The target was a DUF1878 domain-containing protein from Bacillota.

Target sequence: MRHFDELDKRLDYIEFRQELLFENTDLTRLLFEYEIDRKQYKKIMDLMEAYRKKLDNKESVNHGTFETEMFRIVPECHEDYHMCEYIARAFMDEHRWEEVFPALYGDMPKYKFLKSENG

Starting minibinder sequence: MFRDRLRSLRAAIAFAEAIEERYAGGEEGEEVRKEARLVRRLASAAYDLLELFVEGGDPRDPELRPFGRRLERLYRSLLALVLELLRRALRRV

In silico complex, binder last:
């Protein structure tokens, strides 16, 4: 029975990665390259939704806290701040939770172009 | 039964490796080279899993039959990715 559970986990992982390559978007490429599995992706989406709700409630958000939660979801990428930025930006570019990235990163100098659009 | 699938996956891995080598160090076909690397990594992982299944399981075992069907579907999806890679390599050269 333990071998069955392990085979199922490995098969689900490979199936998910195949789905990412077929979809072939900037987001799915990032998920593939960072070796994010299906369960981690669901948790990342839940985190994006939680931040949308914070913004809807006029709560202050902060990229440091967001990044800490991301590293908890994908511990293999601990301290990979680019992973966090790239994934949040990829969601924005797909018009999914698109307000979250500017709220988290829009004050950084390299993203000033977002603020110039009244973003 | 799955021994033919292992042989085919080995061939797919070798094909992807050849594409990576063909476009190594060049600017032309960089997109195809990157895709070949991703396909190779995925095919290698699938090969290892199929090999483990063939070595560790009896394909006639009723409990393992659903995994065999999922593995067959994955295998066919991987072949489709390899064919798409071939089509892109033929266009990009």
């Amino acid at each position: 029975m333990r071998h069955f559970d392990e085979l199922d986990k490995r098969l689900d992982y490979i199936e998910f990665r195949q789905e990412l390559l077929f979809e072939n978007t900037d987001l799915t490429r990032l998920l593939f390259e960072y070796e994010i599995d299906r369960k981690q992706y669901k948790k990342i989406m839940d985190l994006m939704e939680a931040y949308r709700k914070k913004l809807d409630n006029k709560e202050s958000v902060n990229h440091g806290t967001f990044e800490t939660e991301m590293f908890r979801i994908v511990p293999e990428c601990h301290e990979d701040y680019h992973m966090c930025e790239y994934i949040a930006r990829a969601f924005m570019d797909e018009h999914r939770w698109e307000e979250v990235f500017p709220a988290l990163y829009g004050d950084m100098p390299k993203y000033k172009f977002l603020k110039s659009e009244n973003g | 039964m799955f021994r033919d699938r292992l042989r085919s996956l080995r061939a797919a891995i070798a094909f992807a490796e050849a594409i990576e080598e063909r476009y190594a160090g060049g600017e032309e076909g960089e997109e195809v080279r990157k895709e070949a690397r991703l396909v190779r990594r995925l095919a290698s992982a699938a090969y290892d899993l199929l090999e483990l299944f063939v070595e560790g399981g009896d394909p006639r075992d009723p409990e393992l039959r659903p995994f065999g069907r999922r593995l067959e579907r994955l295998y066919r999806s991987l072949l489709a990715l390899v064919l798409e890679l071939l089509r892109r390599a033929l266009r990009r050269v």

All structures and effects on binding described here were computed, not measured.

The first step combined E35S in the binder's second helix with L74Y in its third, and predicted binding was reduced. E35 had formed a salt bridge with target R29, while L74 had rested against target I14 and Q18. The variant could not be placed reliably on the target, so either the lost charge or crowding by the tyrosine ring may have been responsible. The starting design was kept.

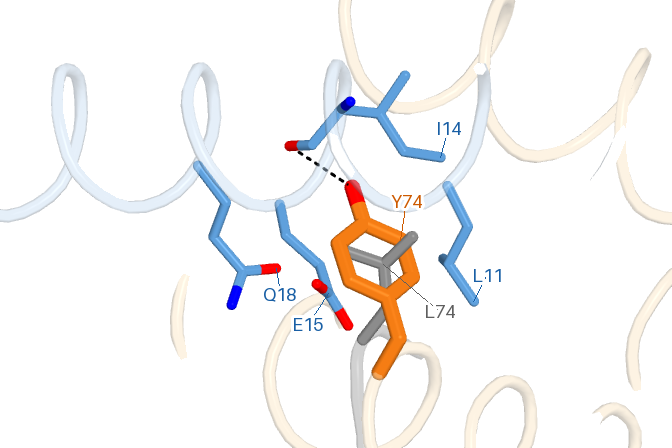
L74Y is shown near target L11, I14, E15 and Q18, with the old side chain gray, the new one orange and target residues blue. Each close-up shows one of several predicted models, with close polar atoms joined by dashes; the text goes by what most predictions agree on, which may be fewer bonds.

R70T, in the third helix, was strongly disfavored by the calculation. The arginine had formed salt bridges with target D8 and E15 while lying against target L11. With threonine, no dependable binding geometry emerged, probably because a short, neutral side chain could supply neither the reach nor the charge.

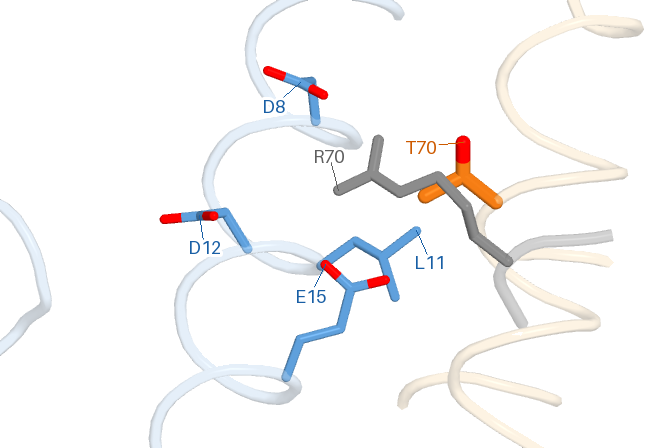
R70T is shown near target D8, L11, D12 and E15, with the variant laid onto the earlier design's pose.

Together, A45V and L49F in the second helix left predicted binding essentially unchanged. V45 touched target I14, as alanine had. F49 retained the leucine's contacts with target R10, L11 and I14 and also reached L7. This largely hydrophobic patch seemed to accept extra bulk without rewarding it, and neither substitution was kept.

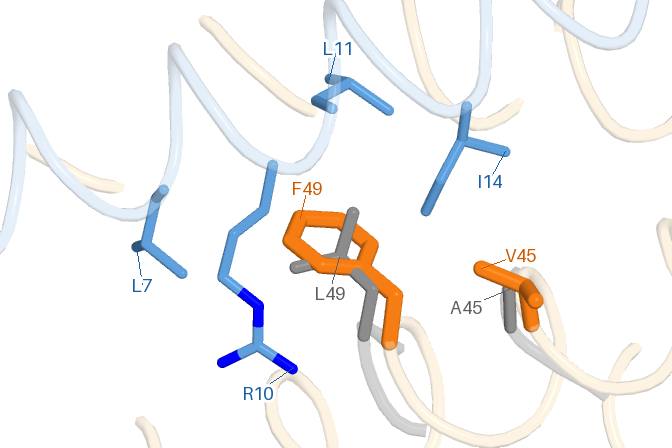
L49F and A45V are shown with target L7, R10, L11 and I14.

The next step paired R70E with L81T in the third helix and reduced predicted binding. Glutamate put a negative charge where arginine had paired with target D8 and E15, and threonine replaced a leucine that had covered target L21 and F22. The modelled complex was uncertain, and the contacts did not explain why this pair cost less than R70T alone.

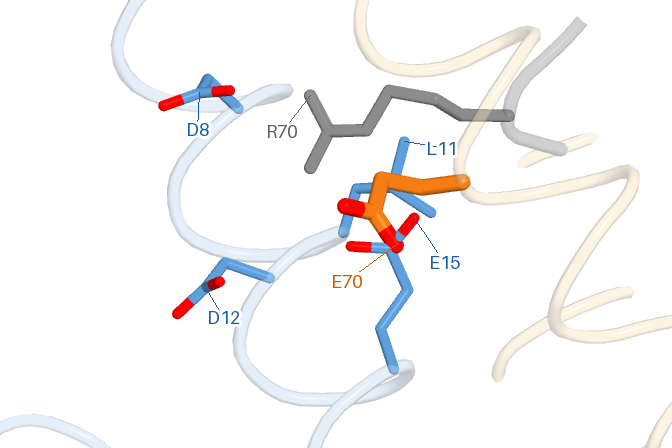
R70E is shown near target D8, L11, D12 and E15, with the variant superimposed on the earlier design's pose.

With R70G and R88L, both in the third helix, predicted binding was greatly reduced. No reliable bound arrangement was found. R88 had only grazed target N24, so the likelier cause was glycine, which removed the salt-bridging side chain at position 70 and tends to destabilize helices.

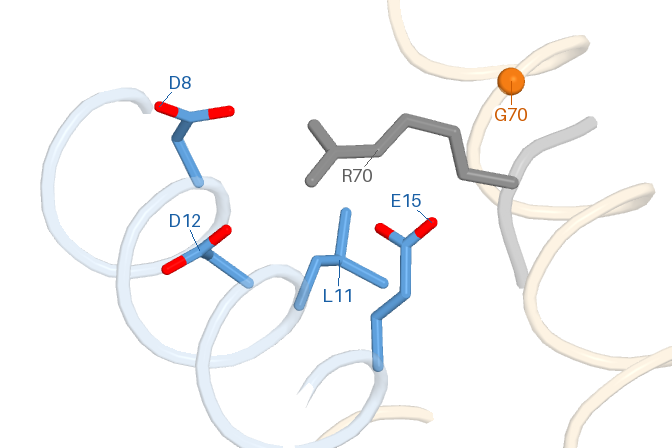
R70G is shown with target D8, L11, D12 and E15.

A46Q in the second helix and S77L in the third made no appreciable difference to predicted binding. Where alanine had scarcely reached target I14, Q46 lay against it and hydrogen-bonded to target Q18. Position 77 exchanged its contact with target Q18 for one with F22, and binder L74 picked up target E15. The new contacts brought no net benefit, and the starting design remained the best so far.

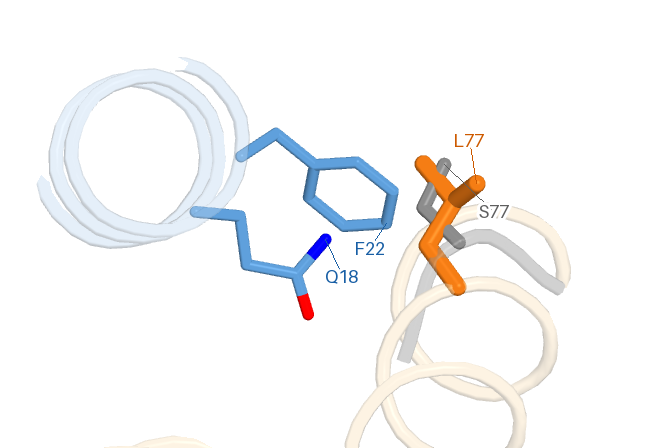
S77L is shown with target Q18 and F22.

E84R, in the third helix, greatly improved predicted binding. The glutamate had made no lasting contact with the target. Arginine lay against target F22 and hydrogen-bonded to the backbone of target L21 and F22, although binder L71 slipped away from target L11. Backbone carbonyls near the end of a helix often lack partners, and arginine can donate hydrogen bonds to them whereas glutamate cannot, which plausibly explained the gain. E84R was carried forward.

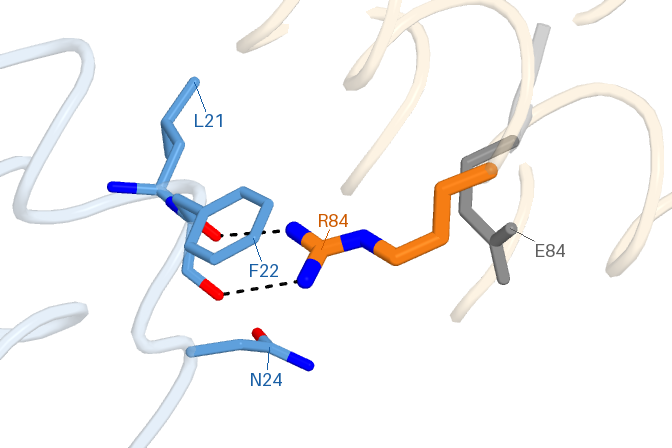
E84R is shown with target L21, F22 and N24.

Against this new best design, A46Y with R84V was strongly disfavored by the calculation. Y46, like alanine, hardly met target I14, while V84 lost the arginine's backbone hydrogen bonds and its contact with target F22. Gains elsewhere, including a salt bridge from binder R70 to target D12, did not compensate. Given the preceding step, losing R84 was the probable cause.

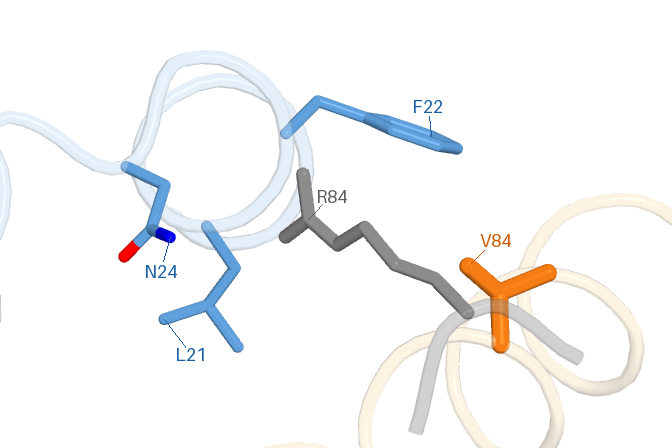
R84V is shown with target L21, F22 and N24.

The single substitution E35R reduced predicted binding. In the best design so far, binder E35 had only brushed target R29. The new arginine contacted target N24 and hydrogen-bonded both to it and to the backbone of target L21, but binder R84 lost its own bond to that backbone. The arginines may have competed for the same site.

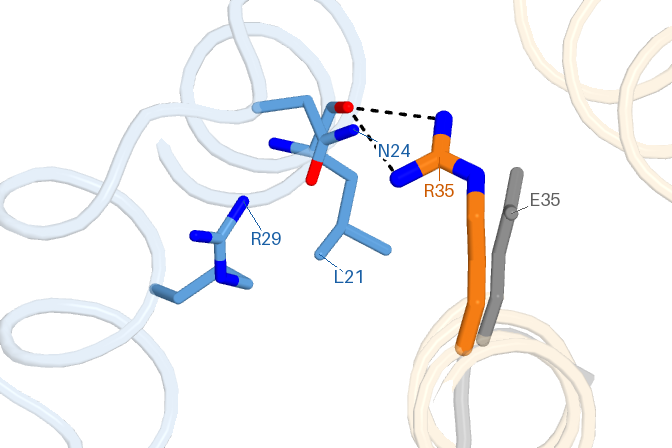
E35R is shown with target L21, N24 and R29.

Predicted binding was about the same after E63D in the third helix. Glutamate had made marginal contact with target F4, and the shorter aspartate had no consistent partner. There was apparently little to lose here, and the substitution was not kept.

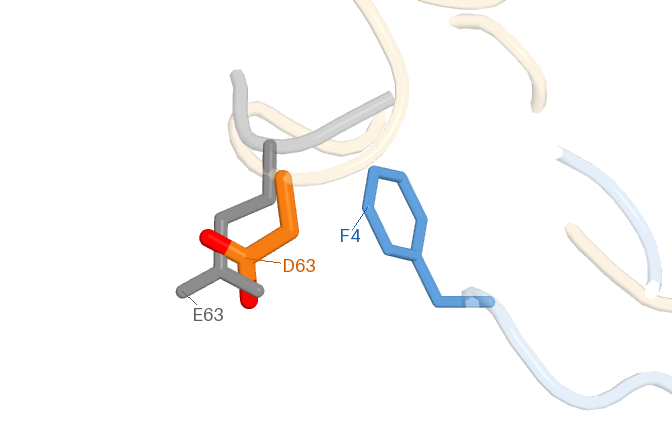
E63D is shown with target F4.

Introducing F67E and S77E into the third helix sharply reduced predicted binding. F67 had covered target L7 and L11, whereas E67 met target F4 and L7. E77 kept little of the serine's contact with target Q18, which binder L74 also lost. Placing a carboxylate among hydrophobic side chains was probably costly, though the substitutions were not tested separately.

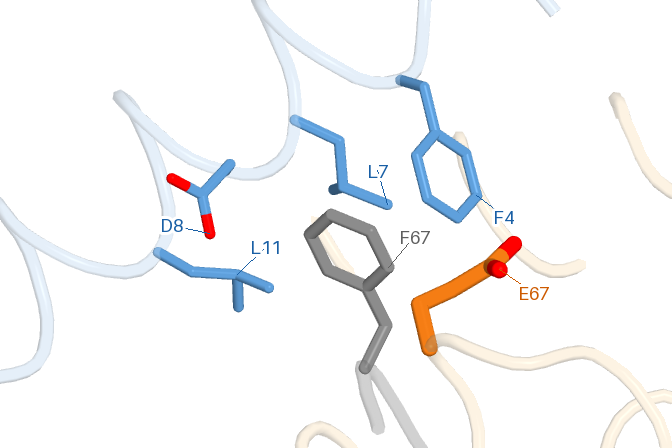
F67E is shown with target F4, L7, D8 and L11.

The substitution L71R, in the same helix, was heavily disfavored by the calculation. The leucine had only skimmed target L11, yet the variant had no credible placement on the target. So slight a contact could not explain the loss. Arginine may have brought charge into a sheltered space or disturbed the packing of the binder's own helices.

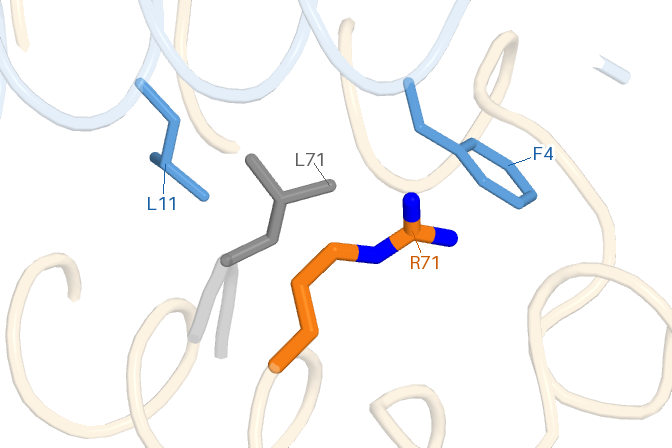
L71R is shown near target F4 and L11, with the variant laid onto the earlier design's pose.

L64A and L74A, both in the third helix, together improved predicted binding. A64 gave up most of the leucine's contact with target F4. Position 74 had pressed against target I14, E15 and Q18, and now formed a backbone hydrogen bond to Q18. Binder S77 lost contact with that glutamine, but binder L52 gained target L7, and binder F53 gained target F4 and L7. Smaller side chains may have let the helices settle more snugly. Both substitutions joined E84R, their separate contributions unknown.

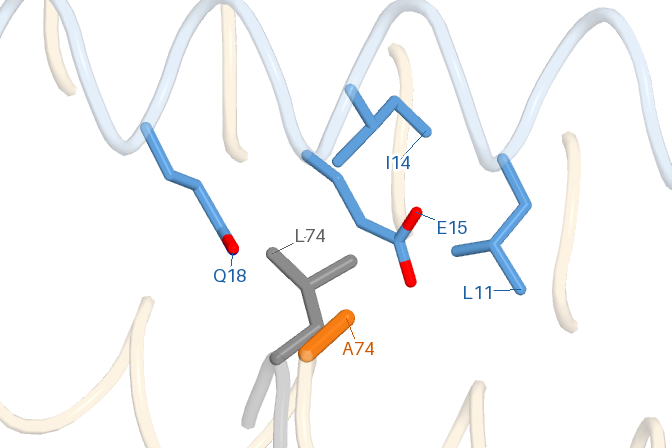
L74A is shown with target L11, I14, E15 and Q18.

On this background, F67E with L78V greatly reduced predicted binding. F67 had spanned target F4, L7, D8 and L11, while glutamate reached only F4 and L7. Farther along the third helix, position 78 stayed at the fringe of target Q18. Both variants carrying F67E had thus fared badly, suggesting that an acid suited neither the hydrophobic patch nor nearby target D8.

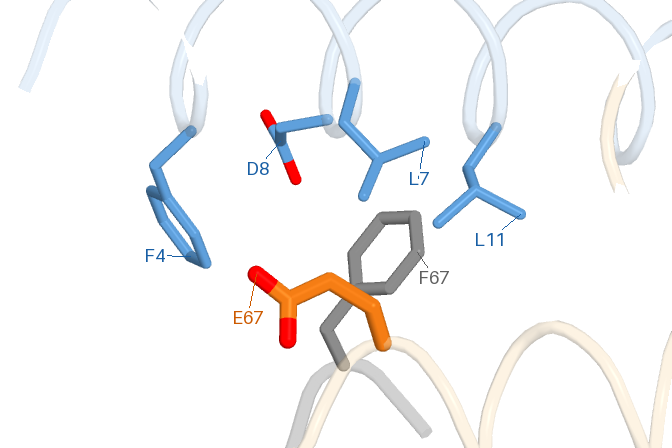
F67E is shown beside target F4, L7, D8 and L11.

The pairing of L49A in the second helix with A80S in the third was disfavored by the calculation. L49 had lain across target L7, R10, L11 and I14, of which alanine retained only R10. Position 80 touched target F22 before and after, so the lost hydrophobic coverage at position 49 seemed the more likely explanation.

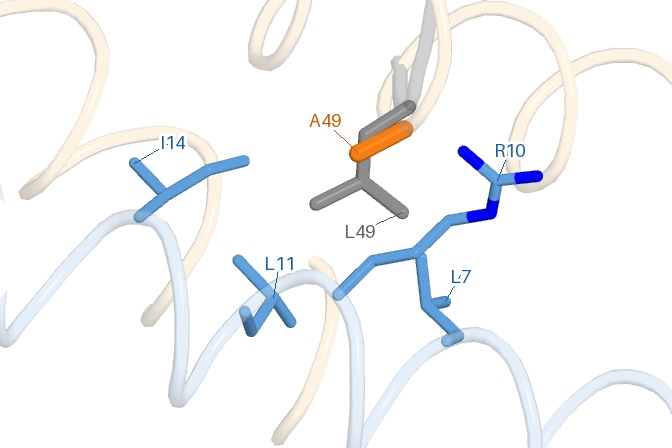
L49A is shown with target L7, R10, L11 and I14.

After L42Y in the second helix, predicted binding was greatly reduced. Leucine had nestled among target I14, R17 and Q18, and the tyrosine variant gave no well-defined complex. The site probably lacked room for a rigid aromatic ring.

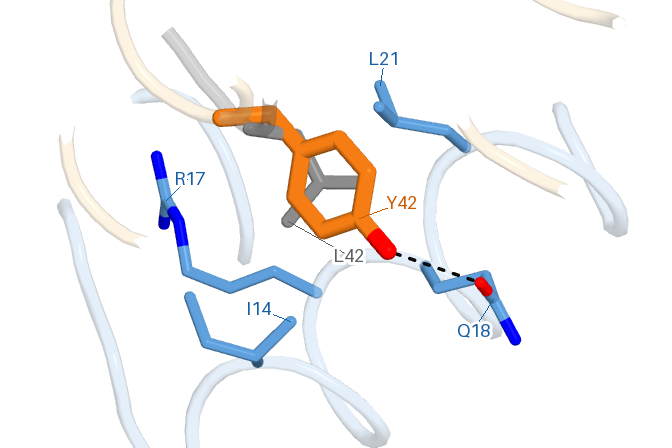
L42Y is shown with target I14, R17, Q18 and L21.

L42W, combined with D61Y in a binder loop, was strongly disfavored by the calculation. D61 had rested on target F4, but the variant's position was too uncertain to assign new contacts. Although the loop substitution may have contributed, the result agreed with a size limit at position 42.

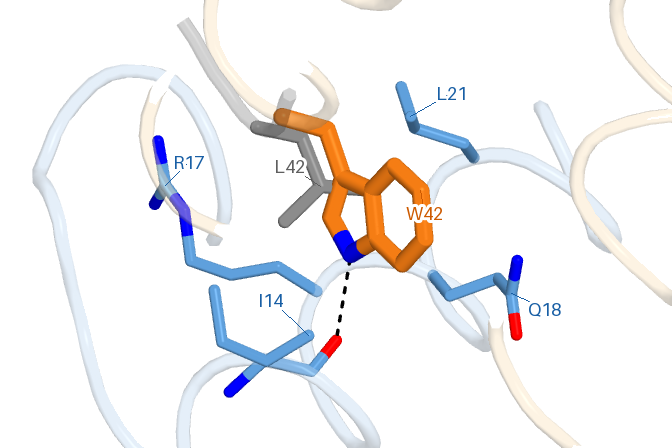
L42W is shown with target I14, R17, Q18 and L21.

When L49S in the second helix accompanied F67V in the third, predicted binding was reduced. Serine kept the contact with target R10 but gave up L7, L11 and I14, while valine held target F4 and L7 but no longer reached D8 or L11. New contacts from binder L52 to target H3 and R10 did not make up the difference. The shorter side chains probably left the hydrophobic surface around target L11 poorly covered.

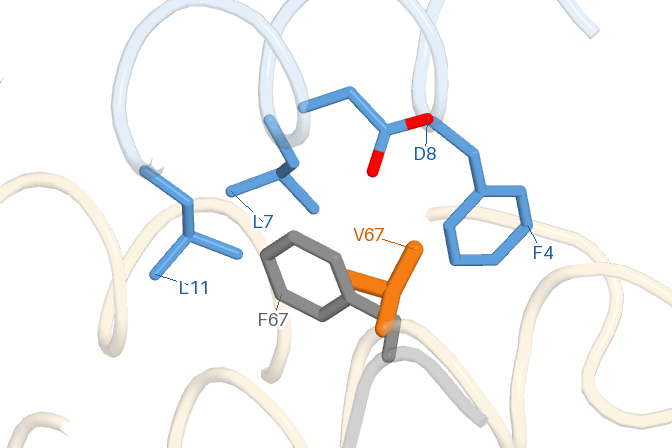
F67V is shown with target F4, L7, D8 and L11.

K34R and L38F, a turn apart in the second helix, improved predicted binding. F38 kept the leucine's contacts with target L21, R29 and F32 and added E33. R34 lay against target R29, which lysine had barely reached, despite their like charges. Elsewhere, binder S77 gained target F22, and binder R88 moved away from the like charge of target R29. Binder R41 lost a salt bridge to target E35, and binder R84 lost its bond to the backbone of target F22. Broader packing may have outweighed these losses, though neither substitution could be credited alone. Both were kept.

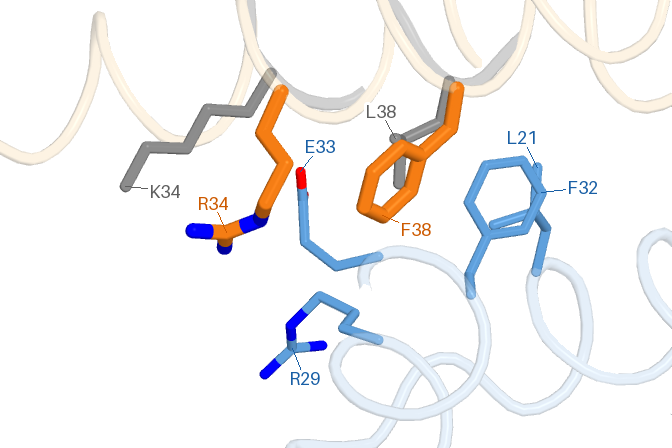
L38F and K34R are shown with target L21, R29, F32 and E33.

The best design overall carried K34R, L38F, L64A, L74A and E84R. Its predicted binding was greatly improved over that of the starting design, and its interface was modelled with confidence.

Final minibinder sequence: MFRDRLRSLRAAIAFAEAIEERYAGGEEGEEVRREARFVRRLASAAYDLLELFVEGGDPRDPEARPFGRRLERAYRSLLALVLRLLRRALRRV

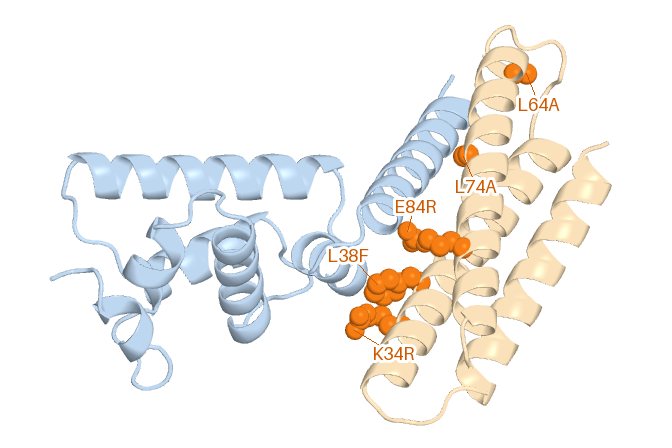
The whole final complex is shown with the target pale blue, the binder pale orange and the side chains that differ from the start as orange spheres.

Against this target, the predictions favored hydrophobic coverage of the helical face running from target F4 through L7, L11 and I14 to L21 and F22. Binder F67, L49, L42 and L81 supplied much of it. Position 67 did best with phenylalanine, position 49 with a large nonpolar side chain such as leucine or phenylalanine, and position 42 with leucine rather than an aromatic ring. Two binder arginines appeared to anchor this surface, R70 by pairing with target D8 and E15, and R84 by hydrogen-bonding to the backbone of target L21. Binder R37 and R41 also formed salt bridges with target E33, but were never varied. Alanines at binder positions 64 and 74 were favored as a pair, as were binder R34 and F38 near target R29.

The calculations argued against replacing binder R70 or R84, and against adding an arginine at position 71 or at position 35, where it may have competed with R84. Variants with an acid or a valine at position 67, or a small side chain at position 49, were also disfavored, although each carried a second substitution.